# Substitutions in a minibinder against an SMI1/KNR4 family protein

The starting design is a 73-residue minibinder with three helices, and modelling finds no reliable position for it on its target, an SMI1/KNR4 family protein from Motilimonas. All structures and outcomes here are computed predictions rather than laboratory measurements.

Starting design: PIRGAAFAGKKIDSFDEAYKILRKALAQVQQFGGDKEDLEELQKAVDEATQSLSEEERAELSEMIEATKKKLD

Target: MLDVRPFRVTNLCDVITSDYLSAFESRIGAVLPDAYKAFLLRFGAACVWPSNVPLTDPNGNAFSDKPYESGEVDLGVFYAASFRETGKPSNGLLDRDSLNEQYQEYTLDYGLDPDYIPIADGHANNIFLMKVKGEGAGGIYYWLNKRYCLLAHSFEDFLAKIPYEKEQTFEEYMVELEEFAKGDEKMITRRKERWLKQRKQTREDYQVKEQGEP

This is the structural model for those sequences.
């Protein structure tokens, strides 16, 4: 059963292993939260949709310095294992994006407090973090120009923070597509037809699930 | 959402920024059932947005796109 209420999660590449996570936990000297490990083991290097994260504290208050006019930041790909670490040849995707590689780079080269781990891309040079040691361990932060901005007290609360977006209408989609395509009629036709086909399949799936499952 | 829109109309002068945006765009092409034409369109958008990056940096971004094209084969 596809549950779209929280959002879609796409596994992009190889799923990381329990052995990888255990080795990472040993390297950082901490045990990761169960929900976060379960997410990584199930989805690997994942992209979630929708992905707009409000830059607010756990009580919903905006941070005093607002770097983004929208009040939100786009959540990028979650870090997992890289092709470099698996011994597979690079395919140009996720080559720089393992939990271990990001932890080492940010703690050694960018001054990240080693009680935090990078968990996903943010905007530009900023990233999402999980605190893994000490008071408030399990909390999710945005590292905003090297300031630690608490977003949520747990991984579950962090994912729940992403607002459920209203389903995009055909008219809304076509406005965006036409702006992007800049008159390329081949692109417009191809993407329109694909969008309509995918939406029809999704709605049919929902109608089956909504009609009185035992 | 429109795959490749993250680069449209932008001037990106940081390789790390372009890399992160491209990585997510490539993920979304796969997530939403994209094809090689989507990747060709993405390549054009990346080229336009990253004119201030070095040739080596731009080549690395193109290699990421090409590797994803091969994965779709």
């Amino acid at each position: 059963m596809l549950d779209v209420r929280p959002f879609r999660v796409t596994n992009l590449c190889d799923v990381i292993t329990s052995d990888y996570l255990s080795a990472f936990e040993s390297r950082i000297g901490a045990v990761l939260p169960d929900a976060y490990k379960a997410f990584l083991l199930r989805f690997g290097a994942a992209c979630v949709w929708p992905s707009n994260v409000p830059l607010t504290d756990p009580n919903g208050n905006a941070f005093s310095d607002k770097p983004y006019e929208s009040g939100e930041v786009d959540l990028g790909v979650f870090y997992a294992a890289s092709f470099r670490e698996t011994g597979k040849p690079s395919n140009g995707l996720l080559d720089r994006d393992s939990l271990n590689e990001q932890y080492q780079e940010y703690t050694l080269d960018y001054g990240l407090d080693p009680d935090y781990i990078p968990i996903a891309d943010g905007h530009a040079n900023n990233i999402f973090l999980m605190k893994v040691k000490g008071e408030g361990a399990g909390g999710i932060y945005y590292w905003l120009n090297k300031r630690y901005c608490l977003l949520a007290h747990s991984f579950e609360d962090f994912l729940a923070k992403i607002p459920y977006e209203k389903e995009q209408t055909f008219e809304e989609y076509m406005v965006e597509l036409e702006e992007f395509a800049k008159g390329d009629e081949k692109m417009i036709t191809r993407r329109k037809e694909r969008w309509l086909k995918q939406r029809k399949q999704t709605r049919e799936d929902y109608q089956v699930k909504e009609q009185g499952e035992p | 959402p429109i795959r490749g829109a993250a680069f449209a109309g932008k001037k990106i002068d940081s390789f790390d920024e372009a890399y992160k945006i491209l990585r997510k765009a490539l993920a979304q092409v796969q997530q939403f059932g994209g094809d090689k034409e989507d990747l060709e369109e993405l390549q054009k958008a990346v080229d336009e947005a990253t004119q201030s990056l070095s040739e080596e940096e731009r080549a690395e971004l193109s290699e990421m796109i090409e590797a994803t094209k091969k994965k779709l084969d």

Each round alters the best design so far and is judged against it. Substitutions are always in the binder.

## Round 1: Position 3

With isoleucine in place of Arg3, predicted binding is greatly improved. The binder now takes a definite position, in which the backbone of this loop residue hydrogen-bonds to target Arg191. Since that bond does not involve the isoleucine side chain, the benefit may come from removing a positive charge that repelled the target's arginine. The substitution is carried forward.

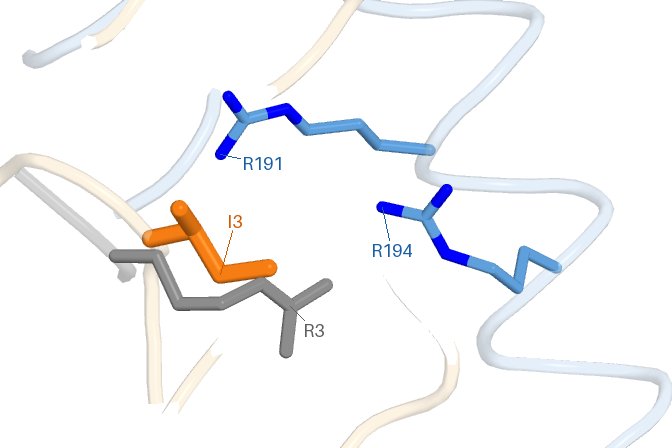
Isoleucine (orange) in place of Arg3 (gray), with target Arg191 and Arg194 in blue. The close-ups each come from a single predicted structure, whose polar contacts are dashed; a bond that most other predictions lack is treated as absent in the text.

## Round 2: Position 38

Glutamate in place of Asp38 greatly reduces predicted binding. From the second helix, the aspartate forms salt bridges with target Arg190, Arg191 and Arg194. Glutamate pairs with and lies against Arg191 and Arg194, but loses Arg190. The charge is the same, so the extra methylene group probably puts the carboxylate out of register with this arginine cluster. Asp38 stays.

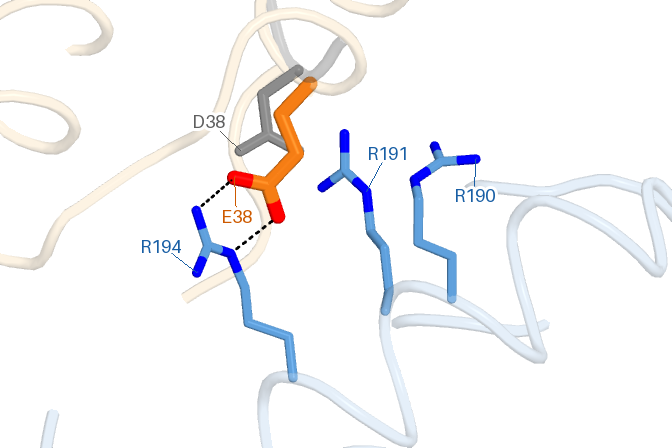
Glutamate in place of Asp38, beside target Arg190, Arg191 and Arg194.

## Round 3: Position 35

When tyrosine stands in place of Asp35, predicted binding is sharply reduced. The aspartate, in the loop between the first two helices, makes salt bridges to target Arg190 and Arg194. The variant cannot be placed reliably, so its contacts are unknown. Lost charge, added bulk or both could be responsible, and the aspartate is retained.

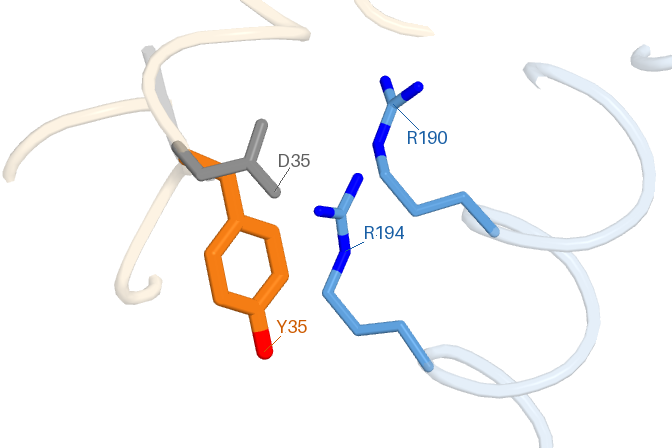
Tyrosine in place of Asp35, with the variant laid onto the earlier design's pose near target Arg190 and Arg194.

## Round 4: Positions 2 and 71

Tyrosine in place of Ile2, together with glutamine in place of Lys71, leaves predicted binding greatly reduced. Binder Ile2 rests on a largely hydrophobic helical surface formed by target Tyr173, Glu176, Leu177 and Phe180, while Lys71 in the binder's third helix touches target Asn91. The variant has no dependable pose. Tyrosine may be too large for that surface, but the two effects cannot be separated. Neither substitution is kept.

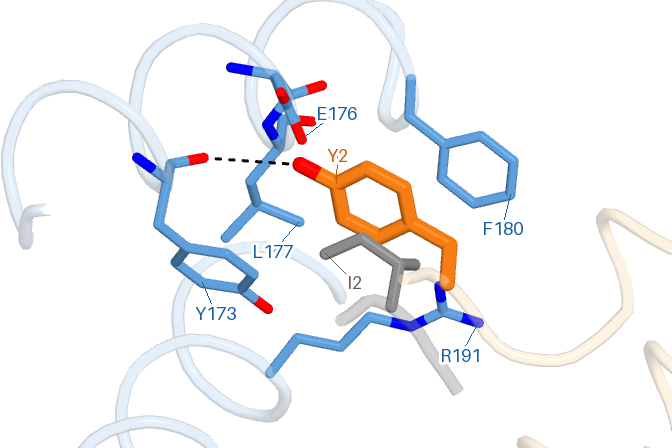
Tyrosine in place of Ile2, with target Tyr173, Glu176, Leu177 and Phe180.

## Round 5: Position 41

Isoleucine in place of Glu41 reduces predicted binding by a wide margin. This second-helix glutamate lies against target Met187 and forms salt bridges with Arg190 and Arg191, although it also sits near the like charge of target Asp184. Isoleucine only grazes the target's Phe180, Met187 and Arg191, and binder Asp35 loses its bridge to target Arg194. The salt bridges appear to outweigh any repulsion, and Glu41 remains.

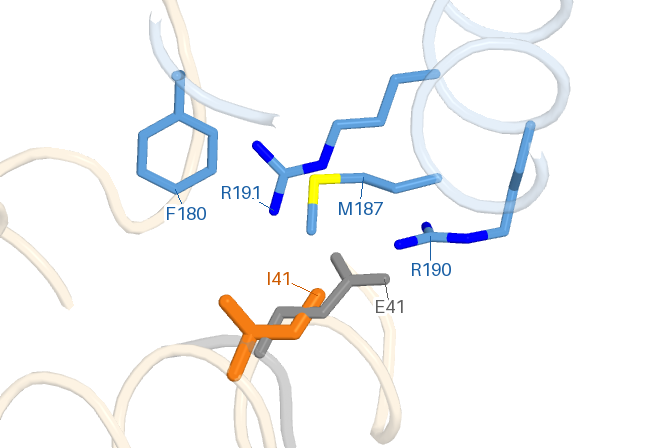
Isoleucine in place of Glu41, near target Phe180, Met187, Arg190 and Arg191.

## Round 6: Position 41

With glutamine in place of Glu41, predicted binding is greatly reduced. Glutamine keeps the contact with target Met187 and still reaches Arg190 and Arg191, now through hydrogen bonds instead of salt bridges. Because the amide has nearly the shape of the carboxylate, this comparison points to negative charge as the property that matters. The variant is set aside.

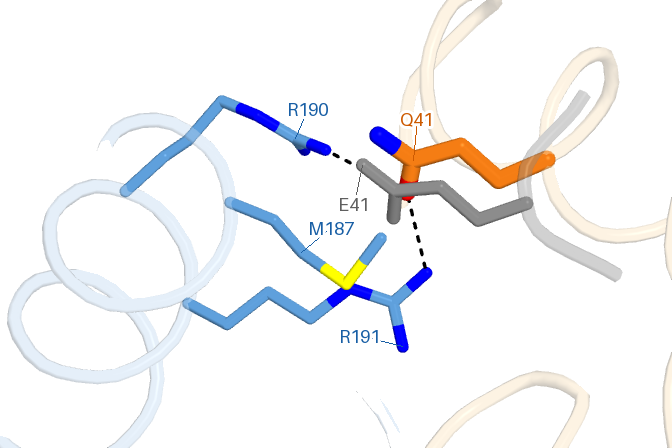
Glutamine in place of Glu41, with target Met187, Arg190 and Arg191.

## Round 7: Position 37

Aspartate in place of Glu37 leaves predicted binding essentially unchanged. The glutamate, on the second helix, both touches target Arg190 and forms a salt bridge with it; the shorter aspartate only touches it. That bridge seems dispensable, perhaps because binder Asp35, Asp38 and Glu41 already pair with the same arginine. The best design so far keeps Glu37.

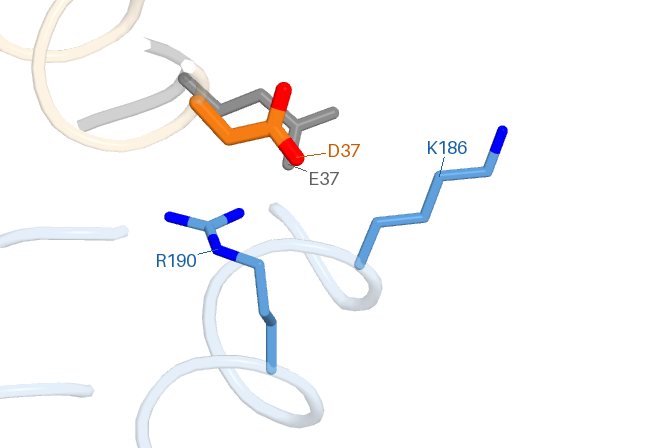
Aspartate in place of Glu37, near target Lys186 and Arg190.

## Round 8: Position 32

Putting glutamate in place of Phe32 improves predicted binding. At the end of the first helix, the phenylalanine leans on target Arg8 while its backbone hydrogen-bonds to target Gln198. Glutamate keeps only the backbone bond, so no new contact explains the gain. An acid may simply suit these arginine-rich surroundings better than an aromatic ring. Glu32 joins Ile3 in the best design so far.

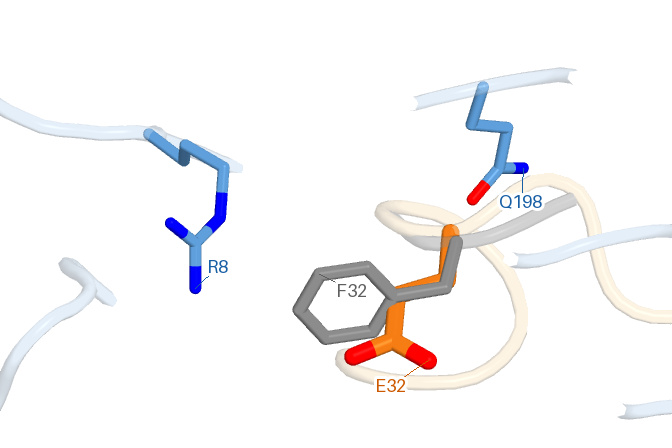
Glutamate in place of Phe32, with target Arg8 and Gln198.

## Round 9: Positions 23 and 32

With methionine in place of Arg23 and aspartate in place of Glu32, predicted binding is about the same. From the first helix, Arg23 contacts target Val77 and Leu94 and makes salt bridges to Asp97 and Asp121. Methionine gives up those bridges and rests on target Leu94 and Arg96, while binder Tyr19 gains a hydrogen bond to the backbone of target Asp95. Binder Asp32 preserves the backbone bond to target Gln198. Gains may offset losses, and neither substitution is adopted.

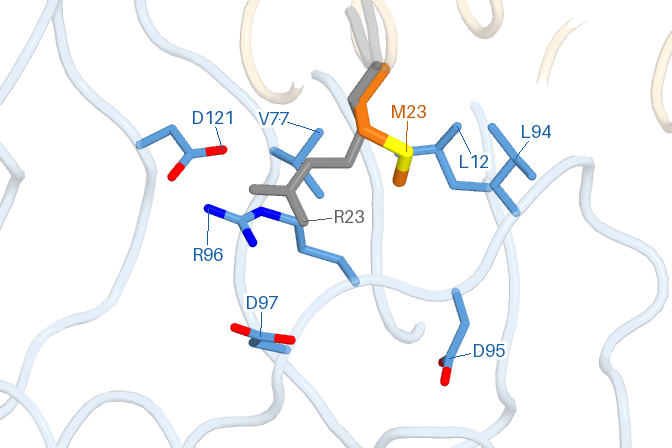
Methionine in place of Arg23, among target Val77, Leu94, Arg96, Asp97 and Asp121.

## Round 10: Positions 3 and 24

Aspartate in place of Ile3 and tyrosine in place of Lys24 together reduce predicted binding. The first-helix lysine lies along target Trp49, pairs with Asp74, and hydrogen-bonds to Ser51 and the backbone of Leu75. Tyrosine keeps only the bond to Leu75 and touches target Cys47 and Ser51. Binder Asp3 trades a backbone bond to target Arg191 for a salt bridge. Losing the lysine's network is a plausible cause, though neither change is tested alone. Both are dropped.

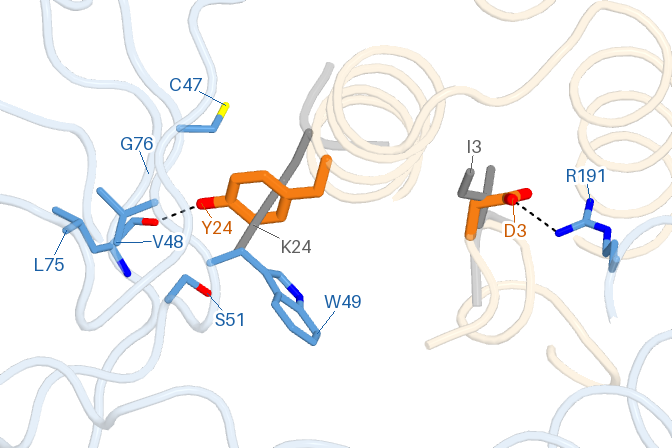
Tyrosine in place of Lys24 and aspartate in place of Ile3, with target Cys47, Trp49, Ser51, Leu75 and Arg191.

## Round 11: Positions 41 and 64

Histidine in place of Glu41, combined with phenylalanine in place of Met64, greatly reduces predicted binding. Histidine still touches target Met187 but lacks the salt bridges to Arg190 and Arg191. On the third helix, phenylalanine contacts target Leu93 as methionine did. Rounds 5 and 6 make the lost charge the likelier cause, although a cost at position 64 cannot be excluded. The pair is discarded.

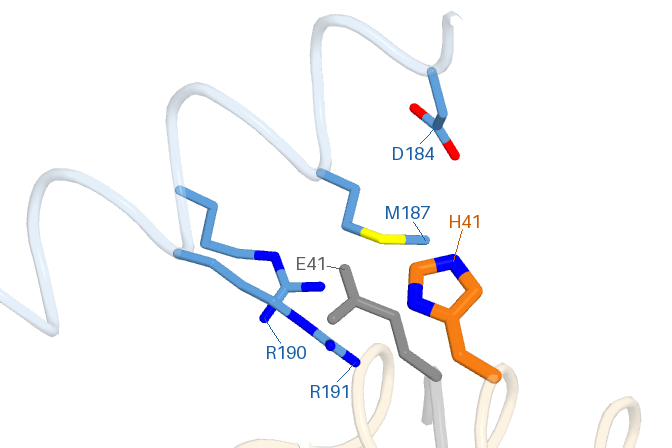
Histidine in place of Glu41, with target Asp184, Met187, Arg190 and Arg191.

## Round 12: Position 3

With phenylalanine in place of Ile3, predicted binding is reduced. The backbone hydrogen bond to target Arg191 survives, and the new residue also presses against that arginine, so the contacts do not account for the loss. The loop may accommodate a compact side chain more easily than a ring. Ile3 stays.

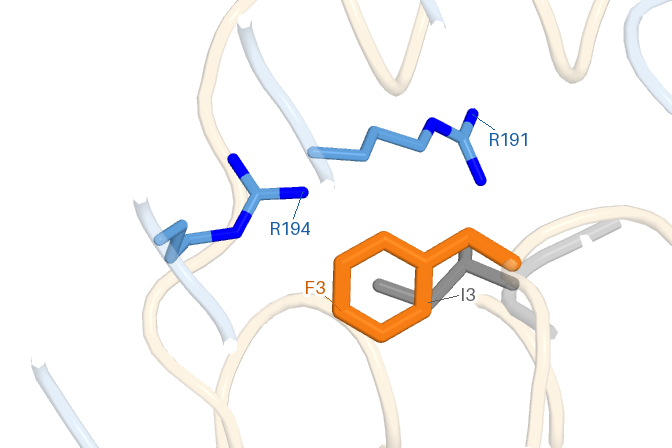
Phenylalanine in place of Ile3, beside target Arg191 and Arg194.

## Round 13: Position 38

Tryptophan in place of Asp38 sharply reduces predicted binding. The indole lies against target Arg191 and Arg194, but the salt bridges to them and to Arg190 are gone. The binder's first helix also loses contacts: Ala27 and Gln31 with target Thr10, and Glu32 with target Gln198. Taken with round 2, this suggests that the site needs a side chain both short and acidic. Asp38 is retained.

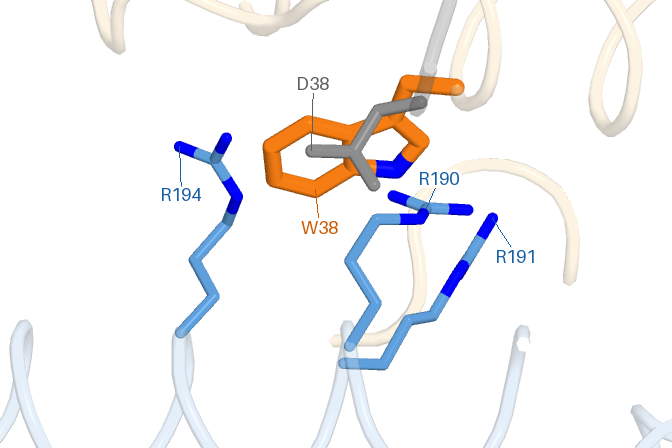
Tryptophan in place of Asp38, with target Arg190, Arg191 and Arg194.

## Round 14: Positions 20 and 64

For arginine in place of Lys20 with tryptophan in place of Met64, predicted binding is reduced. The first-helix lysine touches target Asp121 and hydrogen-bonds to the backbone of Ala124, a bond that arginine does not make. Tryptophan extends methionine's contact with target Leu93 to Leu94, while binder Lys24 comes away from target Trp49. Either the lost bond or the added bulk could be at fault, and neither substitution is kept.

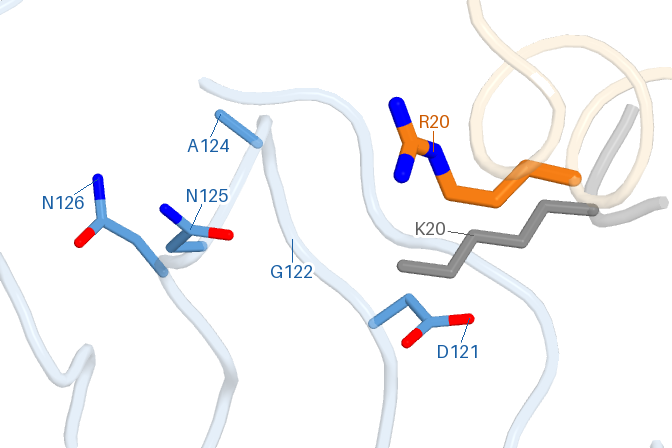
Arginine in place of Lys20, near target Asp121, Gly122, Ala124 and Asn126.

## Round 15: Position 68

Alanine in place of Thr68 makes little difference to predicted binding. The threonine, on the third helix, only brushes target Leu93, and alanine makes no lasting contact. Some contacts shift elsewhere, but the position itself appears peripheral. The best design so far keeps Thr68.

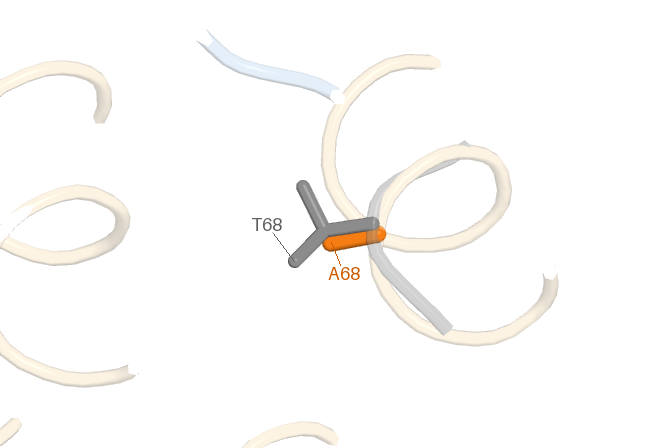
Alanine in place of Thr68, with the old binder laid onto the new pose and no target residue close enough to draw.

## Round 16: Positions 2 and 28

Valine in place of Ile2 and lysine in place of Gln28 jointly reduce predicted binding. Valine covers the same target residues as isoleucine and adds a backbone hydrogen bond to target Glu176. On the first helix, lysine settles against target Trp49, which glutamine only skimmed, but binder Gln31 loses its hydrogen bond to target Thr10. That loss or the added positive charge may matter, though the pairing leaves the cause open. The variant is not carried forward.

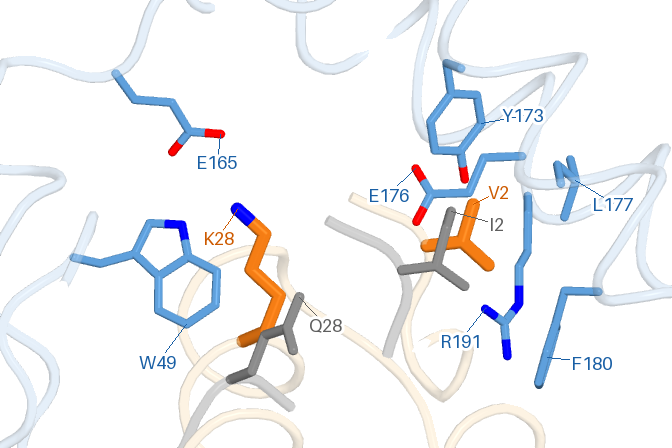
Valine in place of Ile2 and lysine in place of Gln28, with target Trp49, Tyr173, Glu176, Leu177 and Phe180.

## Round 17: Positions 2 and 31

With valine in place of Ile2 and leucine in place of Gln31, predicted binding is improved. Valine again keeps isoleucine's contacts and adds the backbone bond to target Glu176. In the first helix, glutamine hydrogen-bonds to target Thr10 and touches Trp49, whereas leucine nestles against Arg8, Thr10 and Trp49. The contrast with round 16 suggests that this broader nonpolar contact helps, although neither substitution is isolated. Both are carried forward.

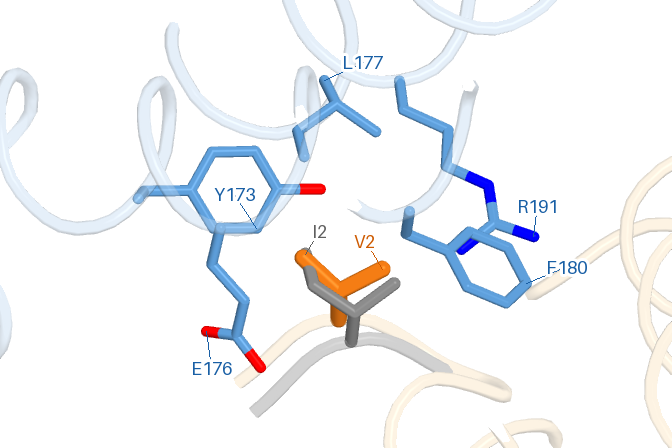
Valine in place of Ile2, with target Tyr173, Glu176, Leu177 and Phe180.

## Round 18: Position 37

Arginine in place of Glu37 leaves predicted binding roughly unchanged. The side chain still touches target Arg190, but a salt bridge becomes a meeting of like charges. Binder Asp35 also loses its bridge to that arginine, while binder Glu32 gains one to target Arg194, which may compensate. As in round 7, the position appears tolerant. Glu37 stays.

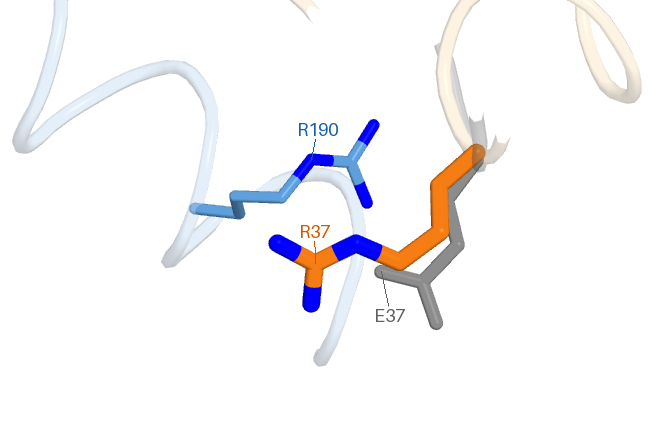
Arginine in place of Glu37, beside target Arg190.

## The resulting design

The best design overall comes from round 17. It carries valine in place of Ile2, isoleucine in place of Arg3, leucine in place of Gln31 and glutamate in place of Phe32. Its predicted binding is greatly improved over the start, and its interface is modelled with confidence.

Final design: PVIGAAFAGKKIDSFDEAYKILRKALAQVQLEGGDKEDLEELQKAVDEATQSLSEEERAELSEMIEATKKKLD

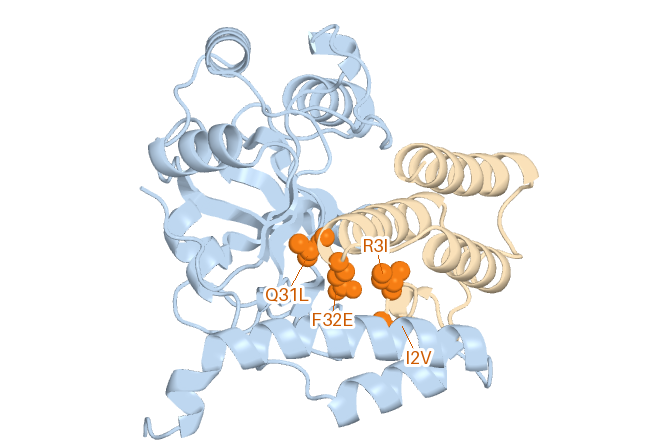
The whole final complex, with the target pale blue, the binder pale orange and the side chains that differ from the start as orange spheres.

## What this target wants from a binder

Above all, the predictions favor acidic side chains facing target Arg190, Arg191 and Arg194: aspartate at binder positions 35 and 38, and glutamate at 41. Every replacement tried there carries a large predicted cost, even a longer acid at 38 or a matching amide at 41.

Near the binder's amino terminus, they favor compact aliphatic residues: valine or isoleucine at position 2, against target Tyr173, Leu177 and Phe180, and isoleucine at 3. Along the first helix, they favor an acid over phenylalanine at 32. On the weaker evidence of paired substitutions, they also favor lysines at 20 and 24, near target Asp121 and Asp74, and leucine at 31, against target Trp49. Binder positions 37 and 68 tolerate the changes tried.

The predictions argue against arginine at position 3, against neutralizing positions 35, 38 or 41, and against adding aromatic bulk at the interface, since every variant that introduces such a ring has reduced predicted binding.